Side-chain substitutions in a minibinder against a fungal SnoaL-like protein

A glycine in a loop between two strands was the most distinctive residue of the target site: lacking a side chain, it left its backbone open to the binder residues gathered around it. The target was a SnoaL-like domain-containing protein from leotiomyceta, and the binder was a helical minibinder of 89 residues. All structures and outcomes described here were computed, and none was measured.

Target sequence: MATATASAKWPDVGEVPQWLKNWLDDFYALADTQGDEASRKFAAHFAEDGVQYGLGGPLRGREAIVQARAPGWKPMDWRKHEVLQIFTARRDYSDVLVQGRITAVFKNKQEVSGEFAVQIVFDDVSAPEPKAVLYKNWSISVNLIINRRQKLPC

Starting binder sequence: SEEEELMDELVKEAEKVAKSDKPFTKEQLEKMADLIAKMGVPLTDENVDLLAEQVKKFKREVKEKGVKNVSAAAYLLLTEFVSTAKAAQ

Here is the predicted structure of the unmutated complex.
Amino acid sequence: MATATASAKWPDVGEVPQWLKNWLDDFYALADTQGDEASRKFAAHFAEDGVQYGLGGPLRGREAIVQARAPGWKPMDWRKHEVLQIFTARRDYSDVLVQGRITAVFKNKQEVSGEFAVQIVFDDVSAPEPKAVLYKNWSISVNLIINRRQKLPC
Amino acid sequence: SEEEELMDELVKEAEKVAKSDKPFTKEQLEKMADLIAKMGVPLTDENVDLLAEQVKKFKREVKEKGVKNVSAAAYLLLTEFVSTAKAAQ
């Protein structure tokens, strides 16, 4: 399966850092993987005091971020995040806006896609493993392009 | 499971609200708030306001963008809402 950033459009700002491609690809691969281990590795992409803003409010710290993962998976069989475009005014990419798309397949085999926009702010981009101090989803637009139905009458 | 049945009921209510030409009412919000409370979401003023904002936005998107599978869209929205609201304690 293609990585999250495989087809992403990058800004003409500085040099596109490999650490950020890797971070986004790993982060979204873990977001798209069910299970306790994946959930903890997902949360480990945040600083200890990092904050993820969800639709139901801020998740402060890694434990809160972990706790949101399993409930989010309950109705889903499969999901995939794609990075569509990245914007930044910082040459070191320490503060980025990511335009993305999530596609989810539910247990009733219905498929939906939605576009999202998220700000990600990093602790220290010079560290071996930069950590997010902020992941703020500013909008979820459910753009149902009902172009595929996964449940076929066969 | 009871939580799956509550989510199904919540999705049905959201779908009903989104498909209706009538305004989203306080009574509908209160019913939906009761369902999320039964799923373990605290009924703070903030959580109820967030729920109301998400449902109003959803209703507008269904109407303006021609959302075809409203039930699946409601599942996506409400799963994210409930999971994060529970964890944000």
């Amino acid at each position: 399966m293609a990585t999250a950033t495989a087809s992403a459009k990058w800004p003409d700002v500085g040099e596109v850092p490999q650490w950020l491609k890797n971070w986004l690809d790993d982060f979204y691969a873990l977001a798209d993987t069910q299970g306790d281990e994946a959930s903890r590795k997902f949360a480990a992409h945040f600083a200890e005091d990092g904050v993820q803003y969800g639709l139901g409010g801020p998740l402060r710290g890694r434990e809160a971020i972990v706790q949101a993962r399993a409930p989010g998976w309950k109705p889903m069989d499969w999901r995939k995040h794609e990075v569509l475009q990245i914007f930044t005014a910082r040459r070191d990419y320490s503060d980025v806006l990511v335009q993305g798309r999530i596609t989810a397949v539910f247990k009733n085999k219905q498929e939906v896609s939605g576009e999202f926009a998220v700000q990600i702010v990093f602790d220290d981009v010079s560290a071996p493993e930069p950590k997010a101090v902020l992941y703020k989803n500013w909008s979820i637009s459910v753009n149902l392009i009902i172009n595929r139905r996964q449940k076929l009458p066969c | 499971s009871e939580e799956e049945e509550l989510m199904d009921e919540l999705v049905k209510e959201a779908e009903k609200v989104a498909k209706s030409d009538k305004p989203f009412t306080k009574e509908q919000l209160e019913k939906m708030a009761d369902l999320i409370a039964k799923m373990g979401v605290p009924l703070t003023d903030e959580n109820v306001d967030l729920l109301a904002e998400q449902v109003k936005k959803f209703k507008r998107e269904v109407k303006e963008k021609g959302v075809k599978n409203v039930s699946a869209a409601a599942y996506l929205l409400l799963t994210e809402f409930v999971s994060t609201a529970k964890a944000a304690q």

The glycine was target G56. The binder's fourth helix lay across its loop and ran on toward target P71, P75 and F106, while the third helix reached target S141. Each mutant was built from, and compared with, the best design so far, termed the template.

The first mutant was K68Y/T84Y. Binder K68, in a loop, had no steady target contact, whereas T84, in the fourth helix, lay against target G54 and L59 and hydrogen-bonded to the backbone of L55 and G56. The mutant came out behind in the prediction and could not be placed reliably on the target. A tyrosine ring may have been too large for a threonine site so close to the backbone, although K68Y could also have contributed.

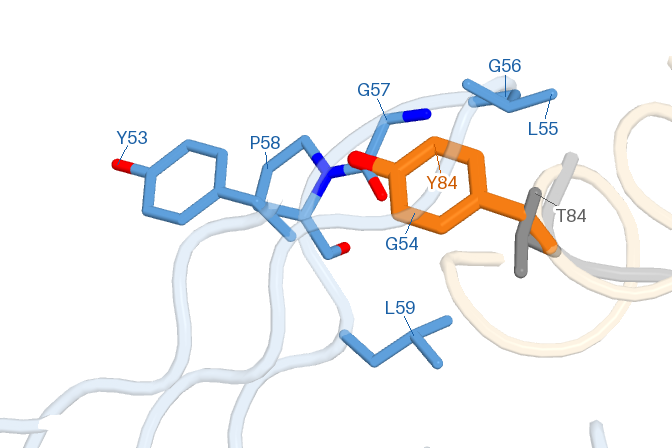
T84Y near target G54, L55, G56 and L59, with the mutant laid onto the template's pose, the old side chain in gray, the new one in orange and target residues in blue. Only one of the repeated predictions is pictured each time, with dashes for its possible hydrogen bonds; the discussion ignores those that don't recur across predictions.

K65N replaced a third-helix lysine that hydrogen-bonded to target S141. Predicted binding was reduced, and no dependable binding mode emerged. In this template, the shorter asparagine may have been unable to reach the serine.

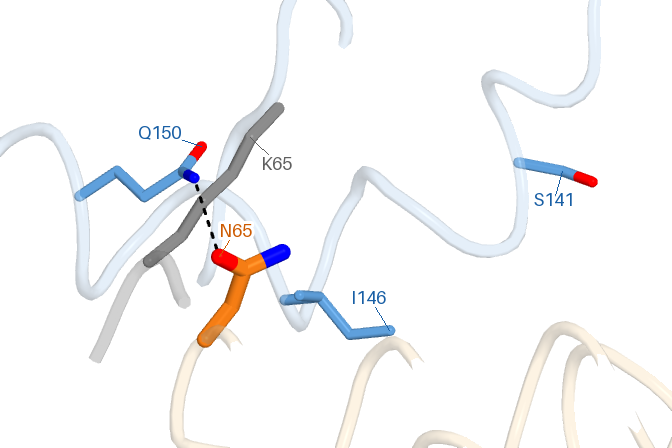
K65N with target S141, I146 and Q150.

N69L altered a binder loop asparagine that rested against target Q110. It was predicted to weaken binding, and the binder's placement became uncertain. Leucine, similar in size but nonpolar, perhaps suited the glutamine less well or changed the shape of the loop.

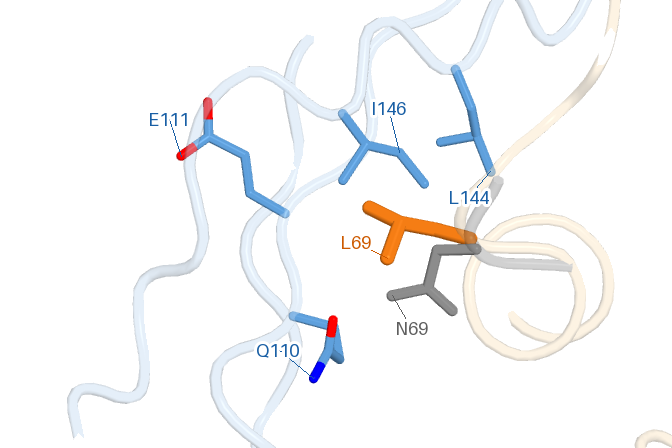
N69L near target Q110, E111 and L144, with the mutant laid onto the template's pose.

Y75R exchanged a fourth-helix tyrosine that contacted target P75 and F106. The predicted effect was large and positive, and this mutant became the template. The arginine kept the F106 contact, gave up P75 and hydrogen-bonded to target Q110. Elsewhere, binder F58, K65 and A88 gained contacts with target V142, N143 and G57, respectively, while N69 left Q110. Arginine probably suited the site because its long chain could lie along the aromatic ring while its charged tip reached a polar partner.

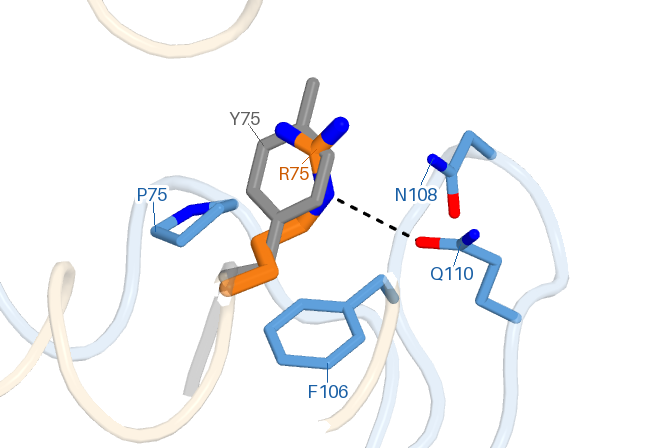
Y75R with target P75, F106, N108 and Q110.

In Q54W/T79H, the third-helix Q54 had only grazed target L55, while the fourth-helix T79 had sat against target G72 and P75. The mutant was predicted to bind far worse, with no trustworthy pose. Both substitutions added bulk, and either could have held the helices away from the target.

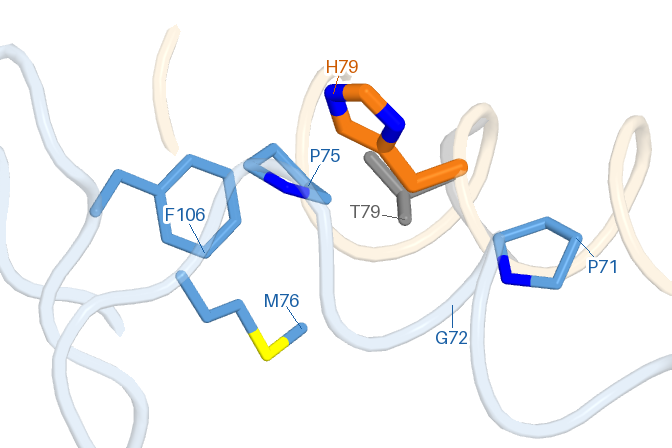
T79H with target P71, G72, P75 and M76.

R75Q returned to the binder arginine that lay on target F106 and hydrogen-bonded to Q110. This mutant fell behind the template in the prediction. Glutamine retained the F106 contact but not the hydrogen bond. Binder N69 bonded to Q110 and S71 ceased to do so, while the contacts of F58 with target V142 and of K65 with target N143 disappeared. Polarity alone thus seemed insufficient, and arginine's reach or charge probably mattered.

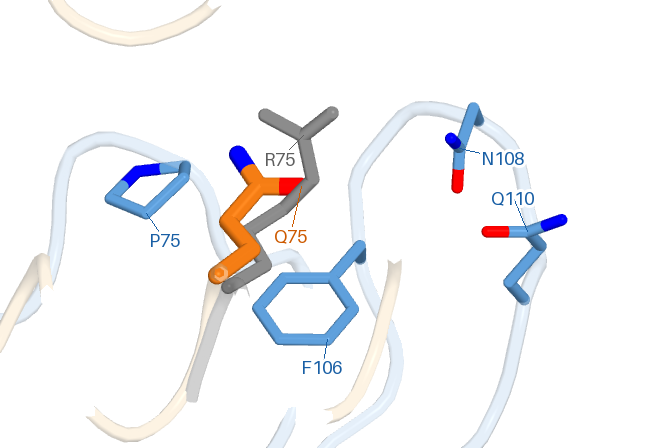
R75Q with target P75, F106, N108 and Q110.

F58L/A85I changed a third-helix phenylalanine touching target V142 and a fourth-helix alanine touching target G56. Predicted binding was greatly reduced, and the complex could not be modelled with confidence. A branched isoleucine may have crowded the glycine loop, or leucine may have left a gap beside the valine; the two effects were not separated.

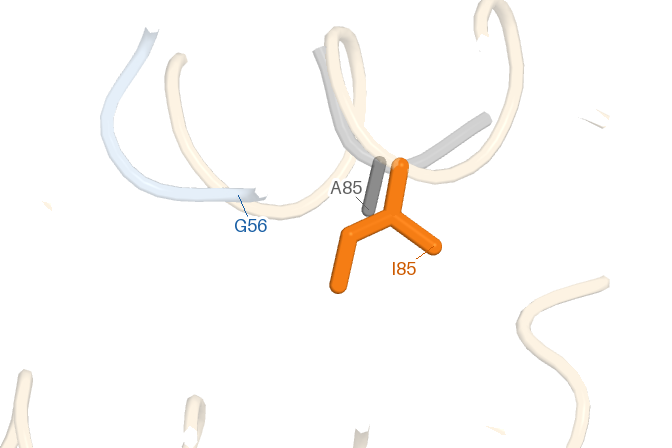
A85I with target G56.

E61R/L76I was tested next. Binder E61, in the third helix, hydrogen-bonded to target S141 and the backbone of V142, and L76, in the fourth, lay against target F106 and V112. The prediction put this mutant far behind and gave it no reliable position. Arginine reversed the charge and could not accept hydrogen bonds as glutamate did, while isoleucine moved a branch nearer the helix backbone. Either might have spoiled the fit.

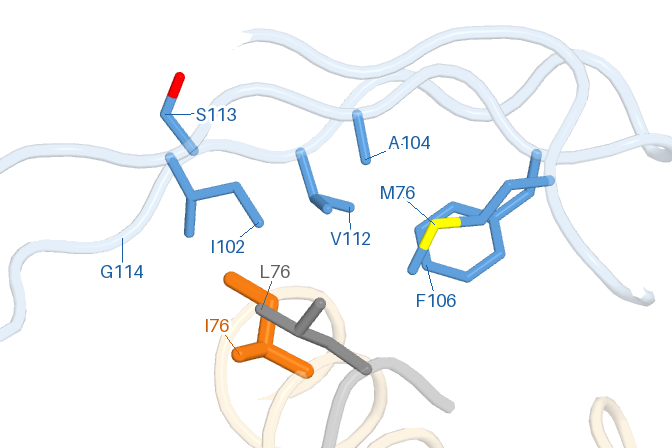
L76I with target M76, A104, F106 and V112.

Q54L/A88S replaced the binder glutamine at the edge of target L55 and an alanine, at the end of the fourth helix, that touched target G57. Predicted binding was improved, and both substitutions entered the template. L54 still only brushed L55, whereas S88 kept the G57 contact and hydrogen-bonded to the backbone of target P58. Binder E61 gained a bond to the backbone of target N143, and L77 met target L55 and I140, although T84 lost its bond to L55. A small hydroxyl beside exposed backbone offered a plausible explanation, but neither substitution was tested alone.

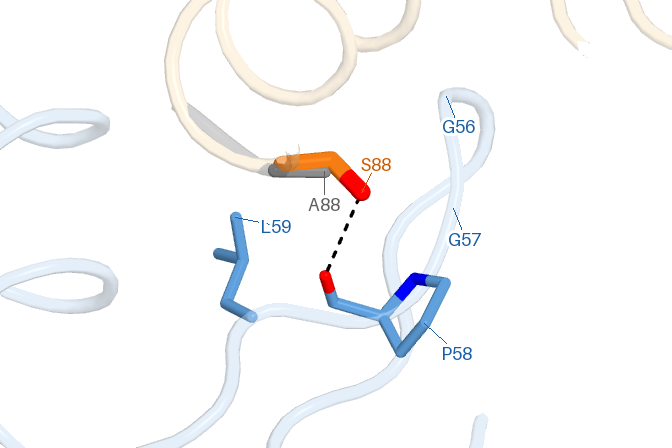
A88S with target G56, G57, P58 and L59.

K57L altered a third-helix lysine with no lasting target contact. The predicted effect was negative. The leucine reached target L144, but binder F58 and E61 lost contact with target V142, and E61 lost its bond to the N143 backbone. The new hydrophobic contact may have come at the cost of displacing more useful neighbors.

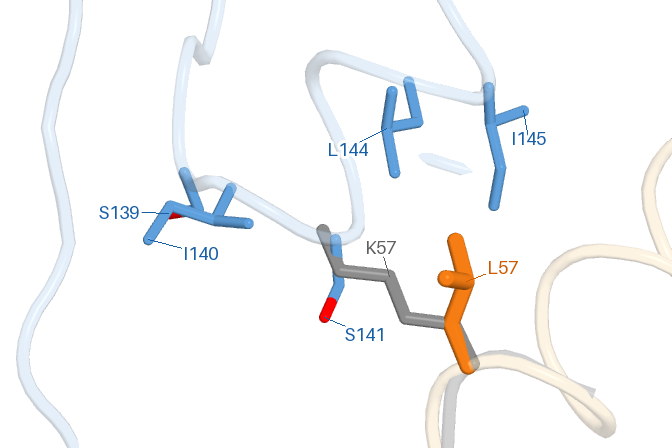
K57L with target I140, S141, L144 and I145.

S83A removed the hydroxyl from a fourth-helix serine lying against target P71. Predicted binding was essentially unchanged, and the template was retained. Alanine made the same contact, suggesting that the hydroxyl mattered little there. Binder F58, E61 and L77 no longer rested against target V142, without evident cost.

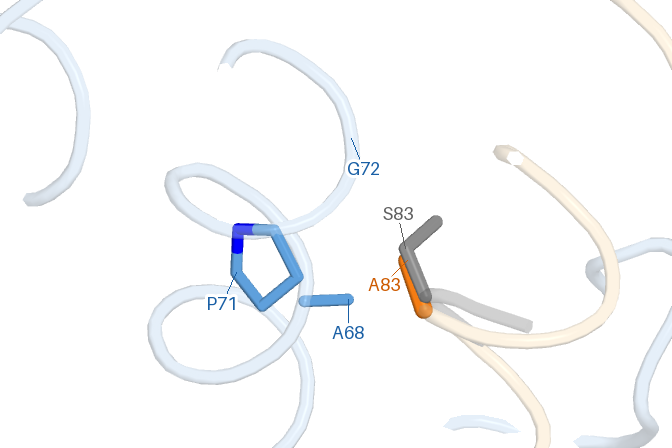
S83A with target A68, P71 and G72.

K57L/S83A combined the substitutions at the non-contacting binder lysine and the serine beside target P71. It was predicted to bind worse. A83 stayed on P71, and L57 now met target I140. Binder E61 lost its bonds to the backbone of target V142 and N143, and K65 parted from N143. The single mutants pointed to K57L as the likely cause, and both designs carrying it had disturbed the E61 hydrogen bonds.

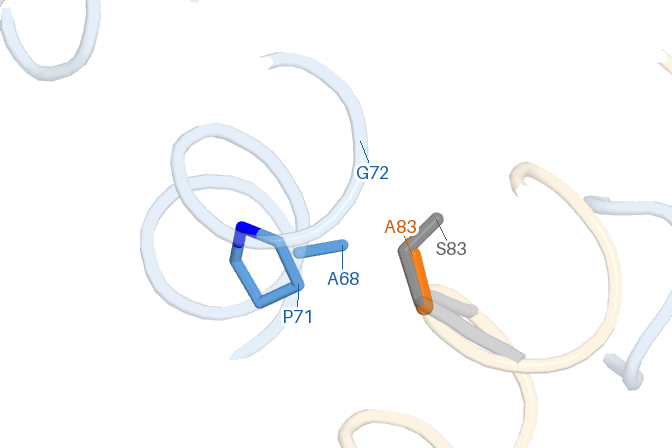
S83A in the double mutant, with target A68, P71 and G72.

L50I/E61F changed two third-helix residues: L50 contacted target G56, and E61 bonded to target S141 and the backbone of V142 and N143. Together the substitutions were predicted to weaken binding. I50 only skimmed target L55, and F61 held no steady contact. Binder F58 and A73 also left target V142, and K65 left N143. Phenylalanine could not replace the glutamate's hydrogen bonds, a likely cost, though the lost G56 contact may have shared the blame.

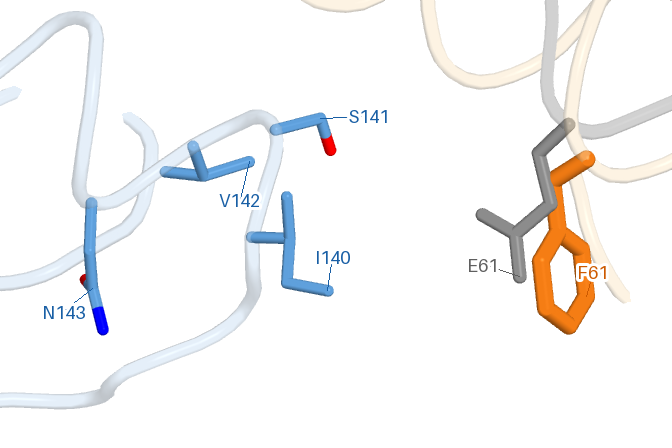
E61F with target I140, S141, V142 and N143.

N47Q/K65N involved a third-helix asparagine at the fringe of target G56 and the binder lysine that by then rested against target N143. The mutant came out ahead in the prediction and became the template. Q47 hydrogen-bonded to the G56 backbone, and N65 bonded to N143 through its own backbone. Binder T84 regained its bond to target L55 but sat less closely on G56, and L77 left L55. Glutamine's extra methylene probably brought its amide within reach of the loop. Since K65N alone had been unfavorable in the starting design, either N47Q outweighed it or the intervening substitutions had changed its effect.

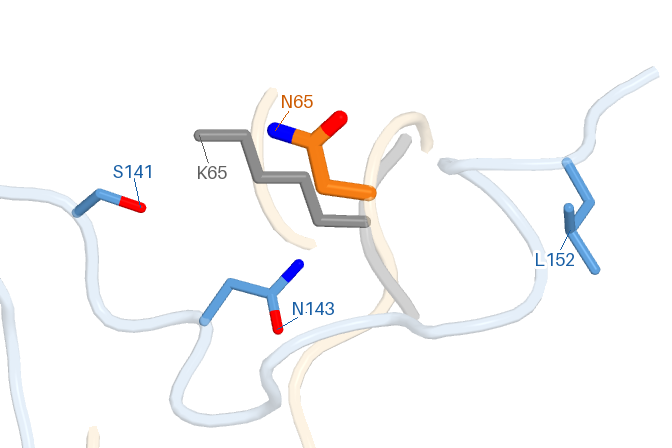
K65N with target S141, N143 and L152.

S71A/F81W altered two fourth-helix residues, a serine hydrogen-bonded to target Q110 and a phenylalanine lying on target L55 and G56. Predicted binding was sharply reduced. A71 made only marginal contact with Q110. W81 kept both contacts and added a bond to the L55 backbone, but binder Q47 and L50 lost their hold on target G56, and S88 lost its bond to P58. The larger ring may have pushed these neighbors off the loop, although the missing serine hydroxyl could also have been responsible.

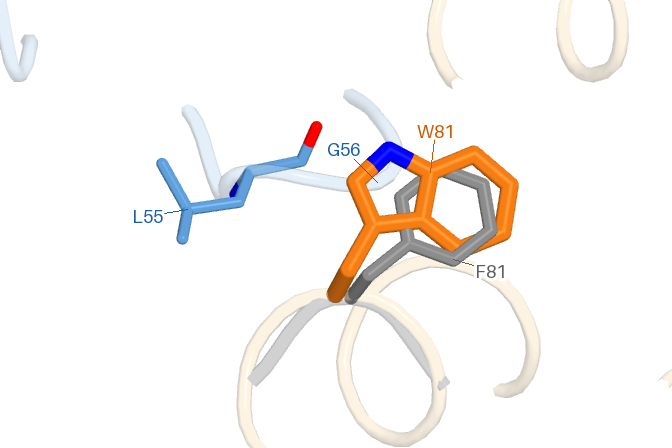
F81W with target L55 and G56.

The best design overall was therefore the template carrying N47Q/Q54L/K65N/Y75R/A88S. It was predicted to bind far better than the starting design, with a confidently modelled interface.

Final binder sequence: SEEEELMDELVKEAEKVAKSDKPFTKEQLEKMADLIAKMGVPLTDEQVDLLAELVKKFKREVKENGVKNVSAAARLLLTEFVSTAKASQ

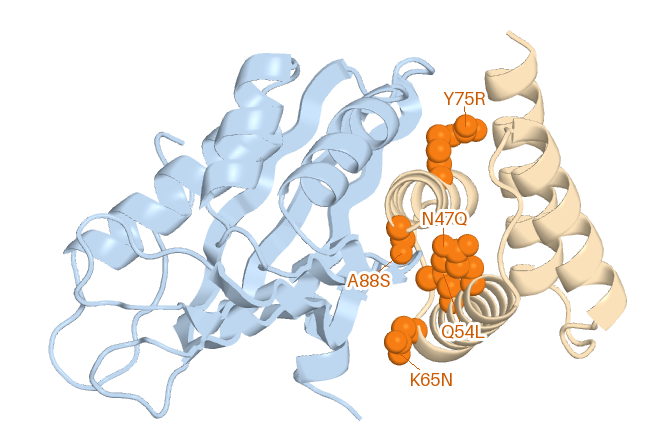
The final complex, with the target in pale blue, the binder in pale orange and side chains that differ from the start as orange spheres.

Taken together, the predictions favored a binder that engaged three parts of this target. Along target G54 to L59, they favored modest polar side chains able to bond to exposed backbone, namely binder Q47, T84 and S88, with L50, F81 and A85 fitting closely around G56. At target F106, Q110 and V112, arginine at binder position 75 gave the clearest gain from a single substitution, supported by a hydroxyl at 71 and leucine at 76. At target I140 to N143, the preferred designs kept a hydrogen-bonding glutamate at binder position 61, with hydrophobic F58 and L77 nearby. Opposite target P71, either serine or alanine served at position 83.

The predictions disfavored leucine at binder position 57, leucine at 69 in the starting design and shortening R75 to glutamine. Mutants that replaced E61 or enlarged binder residues 79, 81, 84 or 85 also fared worse, although each carried a second substitution. An added contact was not favored when it came with the loss of established hydrogen bonds to the target's backbone.